# Antibody changes at a strand and helix surface of a DUF2188 protein

An arginine on a strand, immediately after a loop glutamate, marked the site studied here on a DUF2188 domain-containing protein from Actinomycetes. The site ran along that strand to a tyrosine and a methionine and extended onto a helix. The binder was an antibody Fv. All structures and binding outcomes were computed predictions, and none was measured.

Target sequence: MPGRPDPAGTSEGPAGGAAADAPWTWRYETADGHVTGHSETFDSQSDAETWLGTEFEDLLEHGVDKVTLLEGERVAYGMSLHES

Starting design: VH: QVQLQESGAELMKPGASVKLSCKTSGYTDSEYYIEWLKQRPGHGLEWVGEIDPENGYTKYNEKFKGRATFTADTSSNMAYMQLSSLTTEDSAIYYCARADIDGMRHMPYWGQGTSVTVSS VL: DIVMTQSPSSLSVSAGEKVTLSCKSSQSLLLFFGGQNMFAWYQQKPGQAPKLLIYGASTRASGVPDRFTGSGSGTDFTLTISSVQAEDLAVYYCQNYRDTTFTFGAGTKLELK

Backbone model:
């Protein structure tokens, strides 16, 4: 029998659509939009968000004004660290 | 002022493909996505998916994955949605809308909508 | 997907009355940081595209009259029209923009009687 595609509808290698979701990261930015770095990766949006809640003061001290949440290359949202 | 202009109404037969266009105009420094939405009478608004015109990134609602394809041409400020294997369930008004990603993904700018009618 | 439930499905009121529309989400739309609700209200008049009214649960979009007020947080959201006018005849939709698949409520149709 020829190879059957996986239930998710992909038959190709692990990078292309494997159940391993694209990693979640924060992109760090200055107020004028310069990218200054990225966080480590997270397995979920919730994990990334919880991490930010504990780390935002250190980011501010290191000159990060804004963060953008990414799922792989997809922008989920961005926010200023200066306003609550 | 950002404006979105959509292509004209389409009359289609089942099994065909249709390609809708959305022209953006107006100046902005923000990153944005073009969102595609479907509205059938009695079914409200349904998100079809999105494209980032700058890098070509796409995301599709699973209900449309494999049938909908988004493309964009930044030199002409055009975004496109192609929908294949049409059925009468695809008869709807299709909107393009713009989501600015400067911290909020609501949609302040909408095209006027394109009516697609699929009938035998 | 986050399910958005609007009530009532339709509503008939006299001009000048105060109306309240409800929308509930199956999950919280409140960001863990910054206190923003990723929630919007849209107005769709007959024959027109939807128009953004309220974003962030409570912020009026540009050009939206003061009589429209958004409130609520988390899973329970309200649109209040303090004194309904004839031009407010429309269907009102709520929207989740918290997660990767945007979802809308089924709408509340406002009629004047």
């Amino acid at each position: 029998m020829p190879g059957r595609p996986d239930p998710a509808g992909t038959s190709e290698g692990p990078a292309g659509g494997a159940a391993a979701d694209a990693p979640w990261t924060w992109r760090y930015e200055t107020a004028d939009g310069h990218v200054t770095g990225h966080s480590e990766t997270f397995d979920s949006q919730s994990d990334a968000e919880t991490w930010l809640g504990t780390e935002f003061e250190d980011l501010l001290e290191h000159g990060v004004d804004k963060v953008t949440l990414l799922e792989g290359e997809r922008v989920a949202y961005g926010m200023s660290l200066h306003e609550s | 002022q950002v404006q979105l202009q959509e292509s004209g109404a389409e009359l289609m037969k089942p099994g065909a493909s249709v390609k809708l266009s959305c022209k953006t105009s107006g100046y902005t420094d923000s990153e944005y996505y073009i969102e595609w939405l479907k509205q059938r009478p009695g079914h409200g608004l349904e998100w079809v998916g999105e494209i980032d015109p700058e890098n070509g990134y796409t995301k599709y609602n699973e209900k449309f994955k494999g049938r909908a394809t988004f493309t964009a041409d930044t030199s002409s400020n055009m975004a496109y949605m192609q929908l294949s294997s049409l059925t009468t369930e695809d008869s709807a008004i299709y909107y393009c809308a713009r989501a600015d990603i400067d911290g909020m993904r609501h949609m302040p700018y909408w095209g006027q909508g394109t009516s697609v009618t699929v009938s035998s | 997907d986050i399910v958005m439930t609007q009530s009532p499905s339709s509503l008939s009121v006299s001009a000048g009355e105060k109306v309240t529309l409800s929308c509930k989400s199956s999950q919280s739309l409140l960001l863990f940081f910054g206190g923003q609700n990723m929630f919007a209200w849209y107005q769709q008049k007959p024959g027109q595209a939807p128009k953004l009214l309220i974003y962030g649960a409570s912020t009026r979009a540009s050009g939206v009259p003061d009589r429209f007020t958004g409130s609520g947080s988390g899973t329970d959201f309200t649109l209040t029209i303090s004194s309904v006018q004839a031009e407010d005849l429309a269907v009102y939709y709520c929207q989740n923009y918290r997660d990767t698949t945007f979802t809308f409520g089924a709408g509340t149709k406002l009629e004047l009687k």

Binder residues are labelled heavy or light and numbered sequentially along each chain, rather than by an antibody scheme. Unlabelled residues belong to the target. Each design was built on, and compared with, the running best, initially the starting design.

## Heavy E31N and light R98Y

Heavy E31 in CDR-H1 formed a salt bridge with R27, and light R98 in CDR-L3 formed one with the helix residue E49. Together, heavy E31N and light R98Y produced weaker predicted binding. The variant had no reliable bound structure. Removing both charge pairs may have been responsible, although their contributions could not be separated.

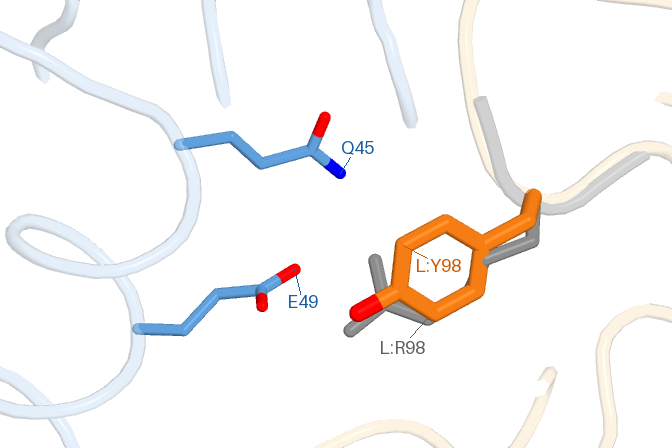
Light R98Y is overlaid on the earlier pose near Q45 and E49, with the old side chain gray, the new one orange and target residues blue. Only one of the repeated predictions is pictured each time, with dashes for its possible hydrogen bonds; some don't hold up in repeat predictions, and the text doesn't count them.

## Heavy E31K and light F33V

Heavy E31K reversed the charge paired with R27, while light F33V shrank a CDR-L1 side chain that lay against L52, F56, M79 and L81. The variant gained predicted affinity and became the running best.

Heavy K31 made no consistent contact, so the R27 salt bridge was dispensable in this combination. Light V33 retained L52 and M79. A compact side chain may have suited this hydrophobic patch, but neither change was tested alone.

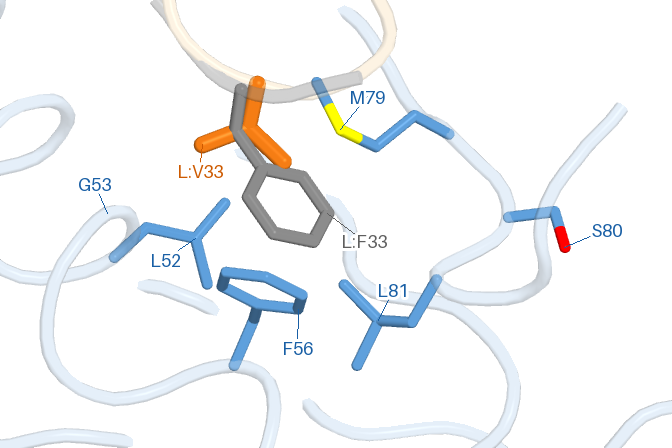
Light F33V is shown with L52, F56, M79 and L81.

## Heavy Y33F

Heavy Y33 in CDR-H1 rested against V75 and hydrogen-bonded to its backbone. The predicted effect of heavy Y33F, which removed only the hydroxyl, was a reduction in binding.

The ring still touched V75, but the hydrogen bond disappeared, as did the packing of heavy Y57 against R74. The hydroxyl probably helped position the heavy chain along the strand.

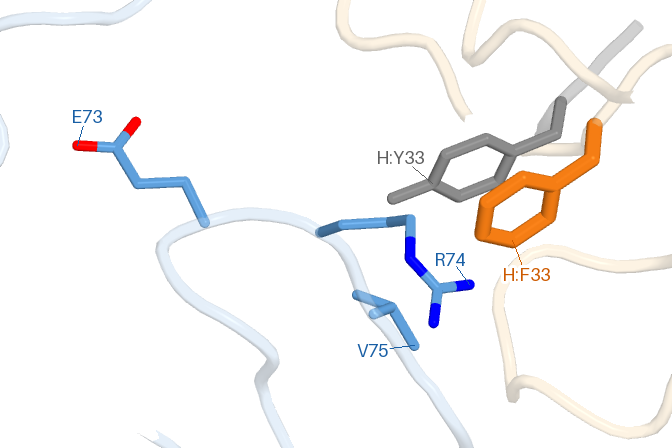
Heavy Y33F is shown beside E73, R74 and V75.

## Heavy Y33F and light R98H

This design paired heavy Y33F, at the V75 contact, with light R98H, at the E49 salt bridge. Carrying both, the binder was expected to attach far less firmly, and its placement was uncertain. Histidine is shorter than arginine and mostly neutral, so loss of the charge pair plausibly compounded loss of the hydroxyl.

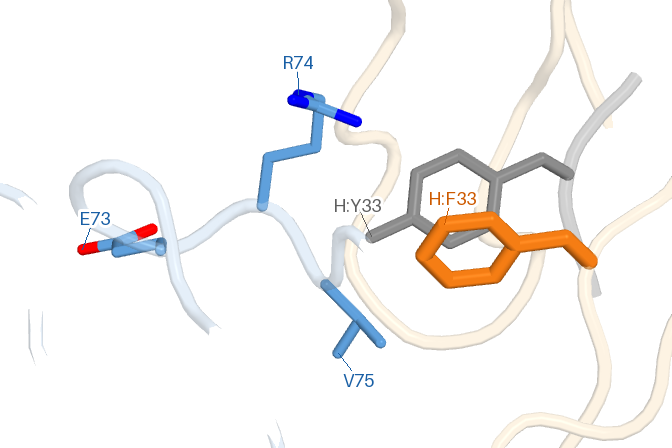
Heavy Y33F from the paired variant is shown with E73, R74 and V75.

## Heavy Y57I and I101E

Heavy Y57 in CDR-H2 lay against R74. Heavy I101 in CDR-H3 had touched V75 at the start but had no stable contact in the running best. The prediction for heavy Y57I with heavy I101E was an improvement, and both changes were carried forward.

The binder shifted, and heavy I57 contacted both E73 and R74, presumably using the nonpolar portions of their side chains. Heavy E101 made no persistent contact, and heavy Y33 lost its hydrogen bond to V75. The new packing may have outweighed that loss, although an indirect effect of the glutamate remained possible.

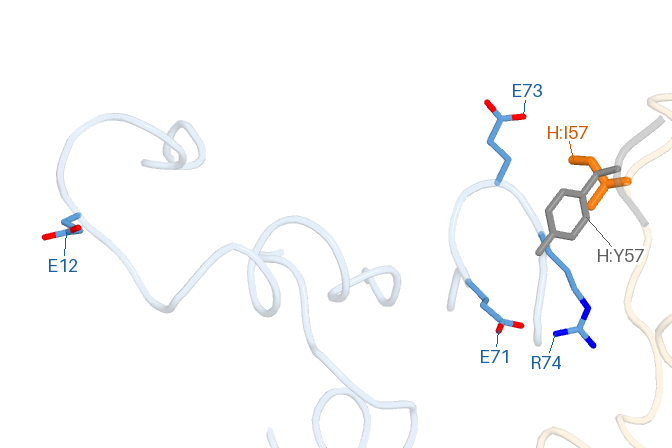
Heavy Y57I is shown near E71, E73 and R74.

## Heavy I57N

Heavy I57N put a polar amide in place of the isoleucine lying against E73 and R74. In the model, the variant seemed to bind less strongly than the running best.

Heavy N57 hydrogen-bonded to E73, and heavy Y33 gained packing against R74 and recovered its bond to V75. However, the isoleucine's packing was gone, and heavy K59 now had its positive charge close to that of R74. Nonpolar contact at heavy position 57 appeared more useful than an added hydrogen bond.

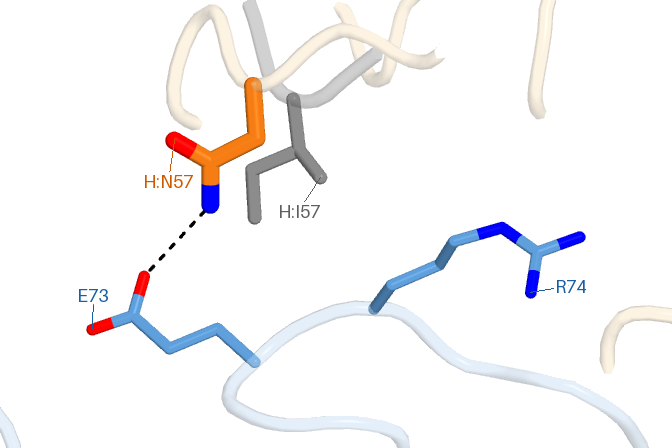
Heavy I57N is shown with E73 and R74.

## Heavy E50I and G103P

Heavy E50 in CDR-H2 formed a salt bridge with R74, and heavy G103 in CDR-H3 grazed V75, A76 and Y77. Heavy E50I and heavy G103P together produced much weaker predicted binding, with no dependable arrangement of the complex. Isoleucine could not balance the arginine's charge, and proline may have restricted the loop. Either could have accounted for the result.

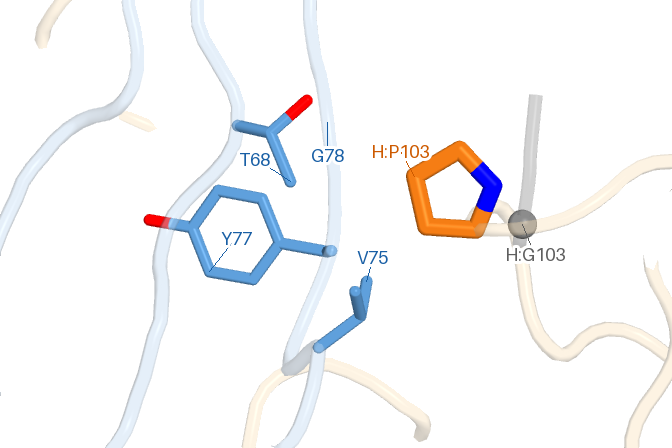
Heavy G103P is shown near V75, Y77 and G78.

## Heavy G103S and light R98H

Heavy G103S added a small side chain where glycine skimmed the strand. Light R98H replaced an arginine that now made a backbone hydrogen bond to Q45 as well as the E49 salt bridge. The variant lost much of its predicted affinity and could not be placed reliably. Loss of the charge pair was again a plausible cause, but the serine could also have crowded the strand.

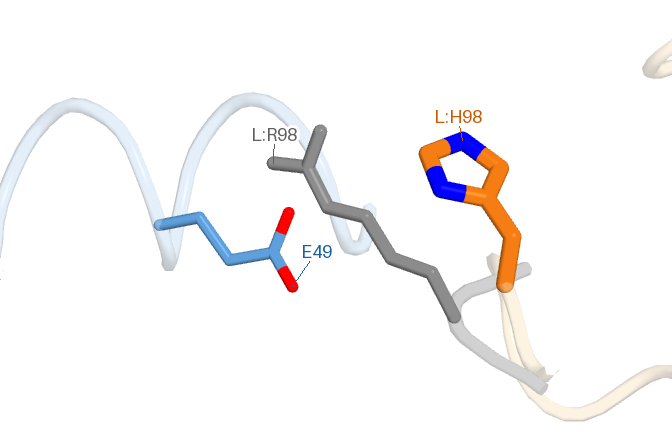
Light R98H is overlaid on the earlier pose beside E49.

## Heavy I57Y and K59N

Heavy I57Y restored the original tyrosine at the contact with E73 and R74. Heavy K59N removed a CDR-H2 lysine that paired with E71 and lay against R74. The computed effect was a large reduction in binding, and the bound structure was uncertain. Since tyrosine had supported a defined interface earlier, loss of the E71 salt bridge was a likely contributor, though it was not isolated.

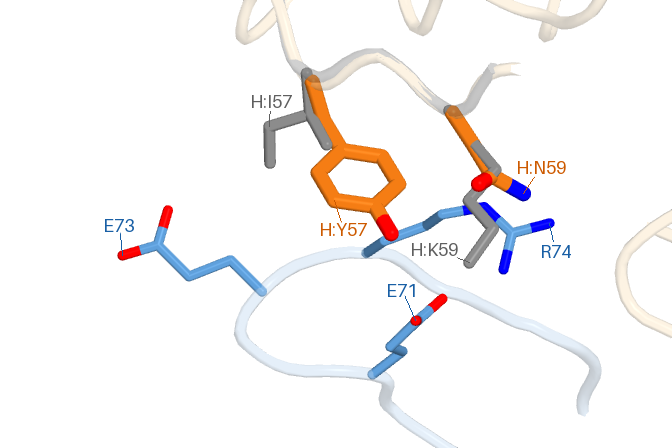
Heavy I57Y and K59N are overlaid on the earlier pose with E71, E73 and R74.

## Light L31F and R98Y

Light L31 in CDR-L1 contacted Y77 and M79, while light R98 held Q45 and E49. With light L31F and light R98Y, the binder was predicted to attach much less firmly.

The binder moved, and light F31 reached W26 and L52 as well as Y77 and M79. Light F32 gained contact with L52, light V33 exchanged L52 for L81, and heavy Y33 regained its bond to V75. Light Y98 only brushed E49 and Y77. The added hydrophobic contact apparently did not offset the lost polar interactions, and the larger ring may itself have displaced the loop.

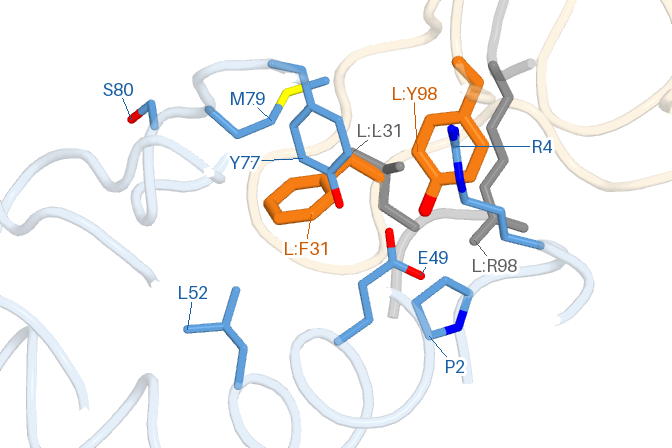
Light L31F and R98Y are shown with E49, L52, Y77 and M79.

## Heavy G103K and light G34K

Heavy G103 lightly touched the strand, and light G34 in CDR-L1 had no regular contact. The predicted result of heavy G103K with light G34K was a setback.

Heavy K103 packed against V75, while light K34 touched M79 and hydrogen-bonded to the backbone of S80 and H82. These gains did not explain the decline. The loops may have depended on conformations that glycine adopts more readily.

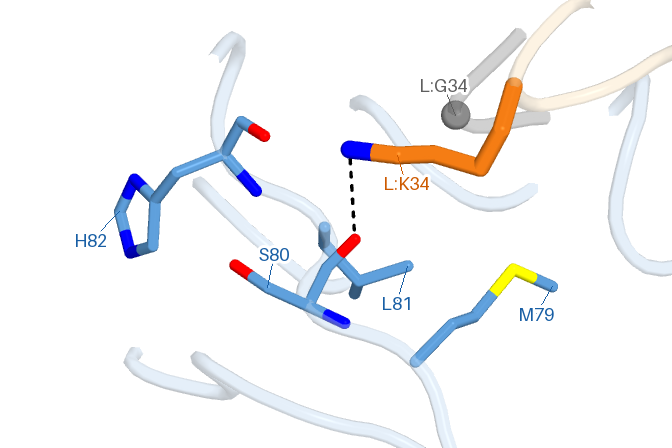
Light G34K is shown with M79, S80, L81 and H82.

## Light R98M

Light R98M replaced the arginine contacting Q45 and E49 with a long, uncharged side chain. This variant appeared to bind less strongly than the running best in the prediction.

The backbone hydrogen bond to Q45 survived, but the E49 salt bridge did not. This single change gave the clearest evidence that the positive charge mattered, consistent with the paired designs containing histidine or tyrosine here.

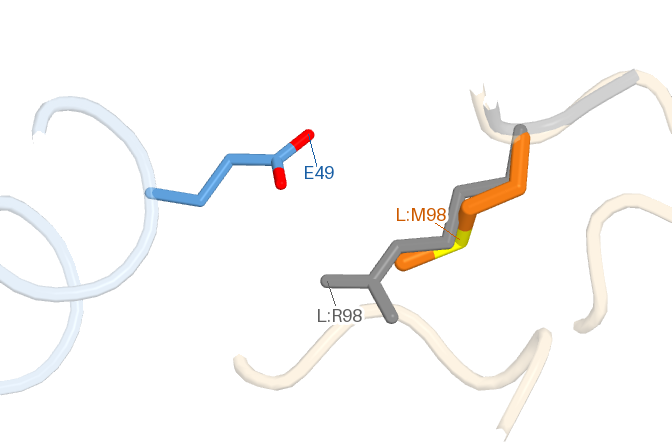
Light R98M is shown beside E49.

## Heavy E50Y and I57E

Heavy E50 paired with R74, and heavy I57 rested against E73 and R74. Heavy E50Y with heavy I57E produced far weaker predicted binding and no trustworthy bound structure. An acid at heavy position 57 apparently could not replace the one at position 50, and it may have been repelled by E73.

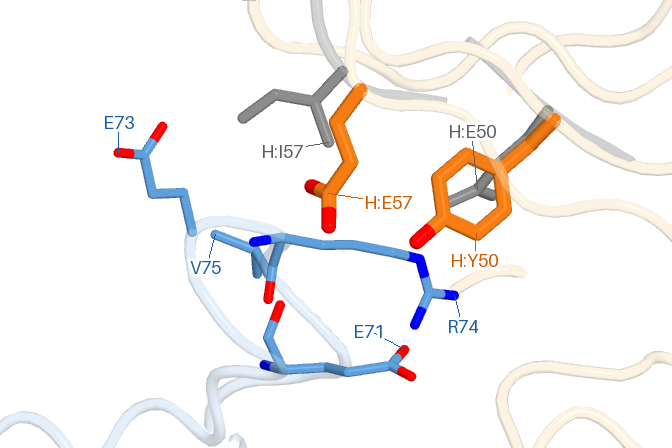
Heavy E50Y and I57E are overlaid on the earlier pose with E71, E73, R74 and V75.

## Light L31Y and V33I

Light L31Y enlarged the residue touching Y77 and M79, and light V33I enlarged the one then touching L52, F56 and M79. The variant lost predicted affinity by a wide margin, and its position on the target was unresolved. Crowding around M79 was one possible cause. Both designs with an aromatic residue at light position 31 fared poorly, though each included a second change.

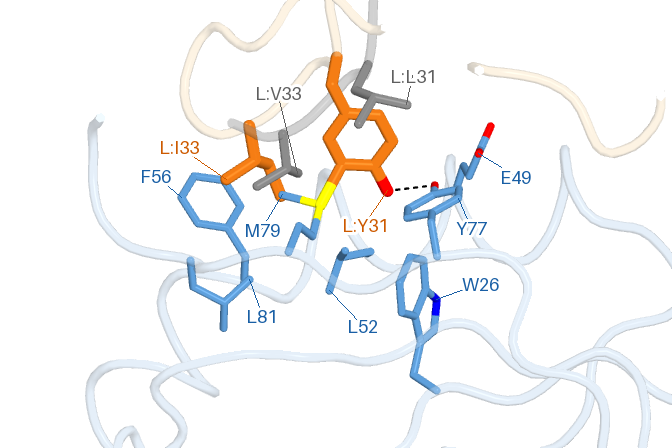
Light L31Y and V33I are shown with L52, F56, Y77 and M79.

## Heavy I57Q and light M38L

Heavy I57Q altered the contact with E73 and R74, while light M38L altered a CDR-L1 residue lying against Y77. Their modelled effect was a reduction in binding.

Light L38 kept the Y77 contact. Heavy Q57 traded packing for a hydrogen bond to E73, and heavy Y33 gained contact with R74 and its bond to V75. The resemblance to heavy I57N suggested the same penalty for a polar side chain, although the leucine may have contributed.

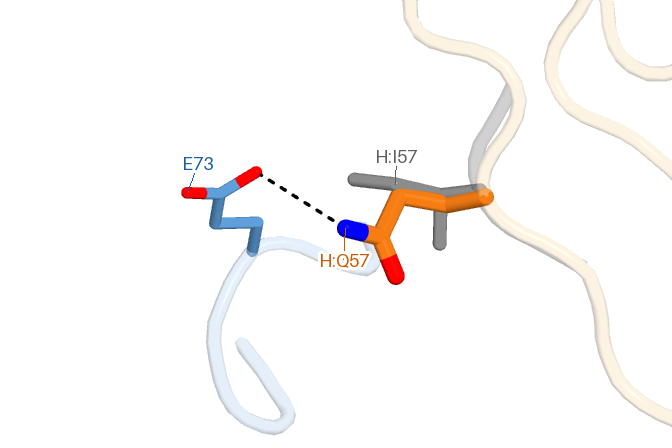
Heavy I57Q is shown beside E73, with the old binder overlaid on the new pose.

## Heavy E50Q and K59E

Heavy E50Q neutralized the partner of R74, and heavy K59E reversed the charge of the partner of E71. Carrying both, the binder was expected to attach far less firmly. No reliable complex emerged, probably because both salt bridges were removed and an acid was placed near E71.

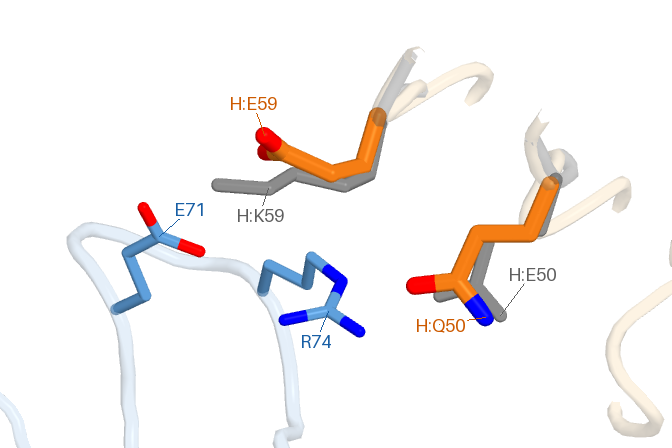
Heavy E50Q and K59E are overlaid on the earlier pose with E71 and R74.

## Light F32P

Light F32 in CDR-L1 lay against E49 and T50. The computed result for light F32P was an improvement, and this design became the running best.

Light P32 retained only E49, but heavy Y33 recovered its hydrogen bond to V75 and heavy D102 gained packing against G78. Proline may have stiffened the loop, or removing the bulky ring may have let the antibody settle more closely on the strand.

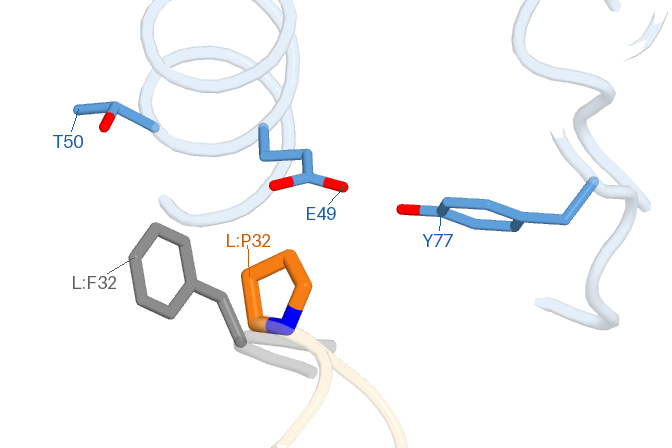
Light F32P is shown with E49, T50 and Y77.

## Final design and requirements of the site

The best design overall carried heavy E31K, Y57I and I101E with light F32P and F33V. It was predicted to bind far better than the starting design, and its interface was modelled with confidence.

Final design: VH: QVQLQESGAELMKPGASVKLSCKTSGYTDSKYYIEWLKQRPGHGLEWVGEIDPENGITKYNEKFKGRATFTADTSSNMAYMQLSSLTTEDSAIYYCARADEDGMRHMPYWGQGTSVTVSS VL: DIVMTQSPSSLSVSAGEKVTLSCKSSQSLLLPVGGQNMFAWYQQKPGQAPKLLIYGASTRASGVPDRFTGSGSGTDFTLTISSVQAEDLAVYYCQNYRDTTFTFGAGTKLELK

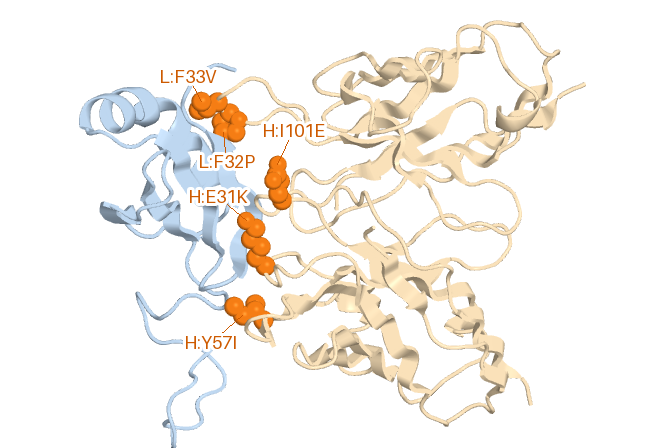
The final complex is shown with the target pale blue, the binder pale orange and the side chains that differ from the start as orange spheres.

The predictions favored complementary charges at three places: an acid at heavy position 50 for R74, a lysine at heavy 59 for E71, and an arginine at light 98 for E49. Only the last was tested by a single change. Around R74, they also favored nonpolar isoleucine at heavy 57 and tyrosine at heavy 33, whose hydroxyl could reach the V75 backbone.

CDR-H3 followed the strand in the final model. Heavy D102 paired with K66 and made a backbone hydrogen bond with G78, and heavy R105 bonded to the backbone of V75 and A76 despite lying near the like charge of R74. Heavy M104, light L31 and light M38 supplied nonpolar contact with Y77. Compact residues were favored nearby, with proline at light 32 against E49 and valine at light 33 against L52, F56 and M79.

The predictions argued against removing the three favored charges or placing polar side chains at heavy 57. Less directly, they argued against enlarging light L31 or replacing heavy G103. Several designs gained contacts yet lost predicted affinity, so additional contact alone was a poor guide at this site.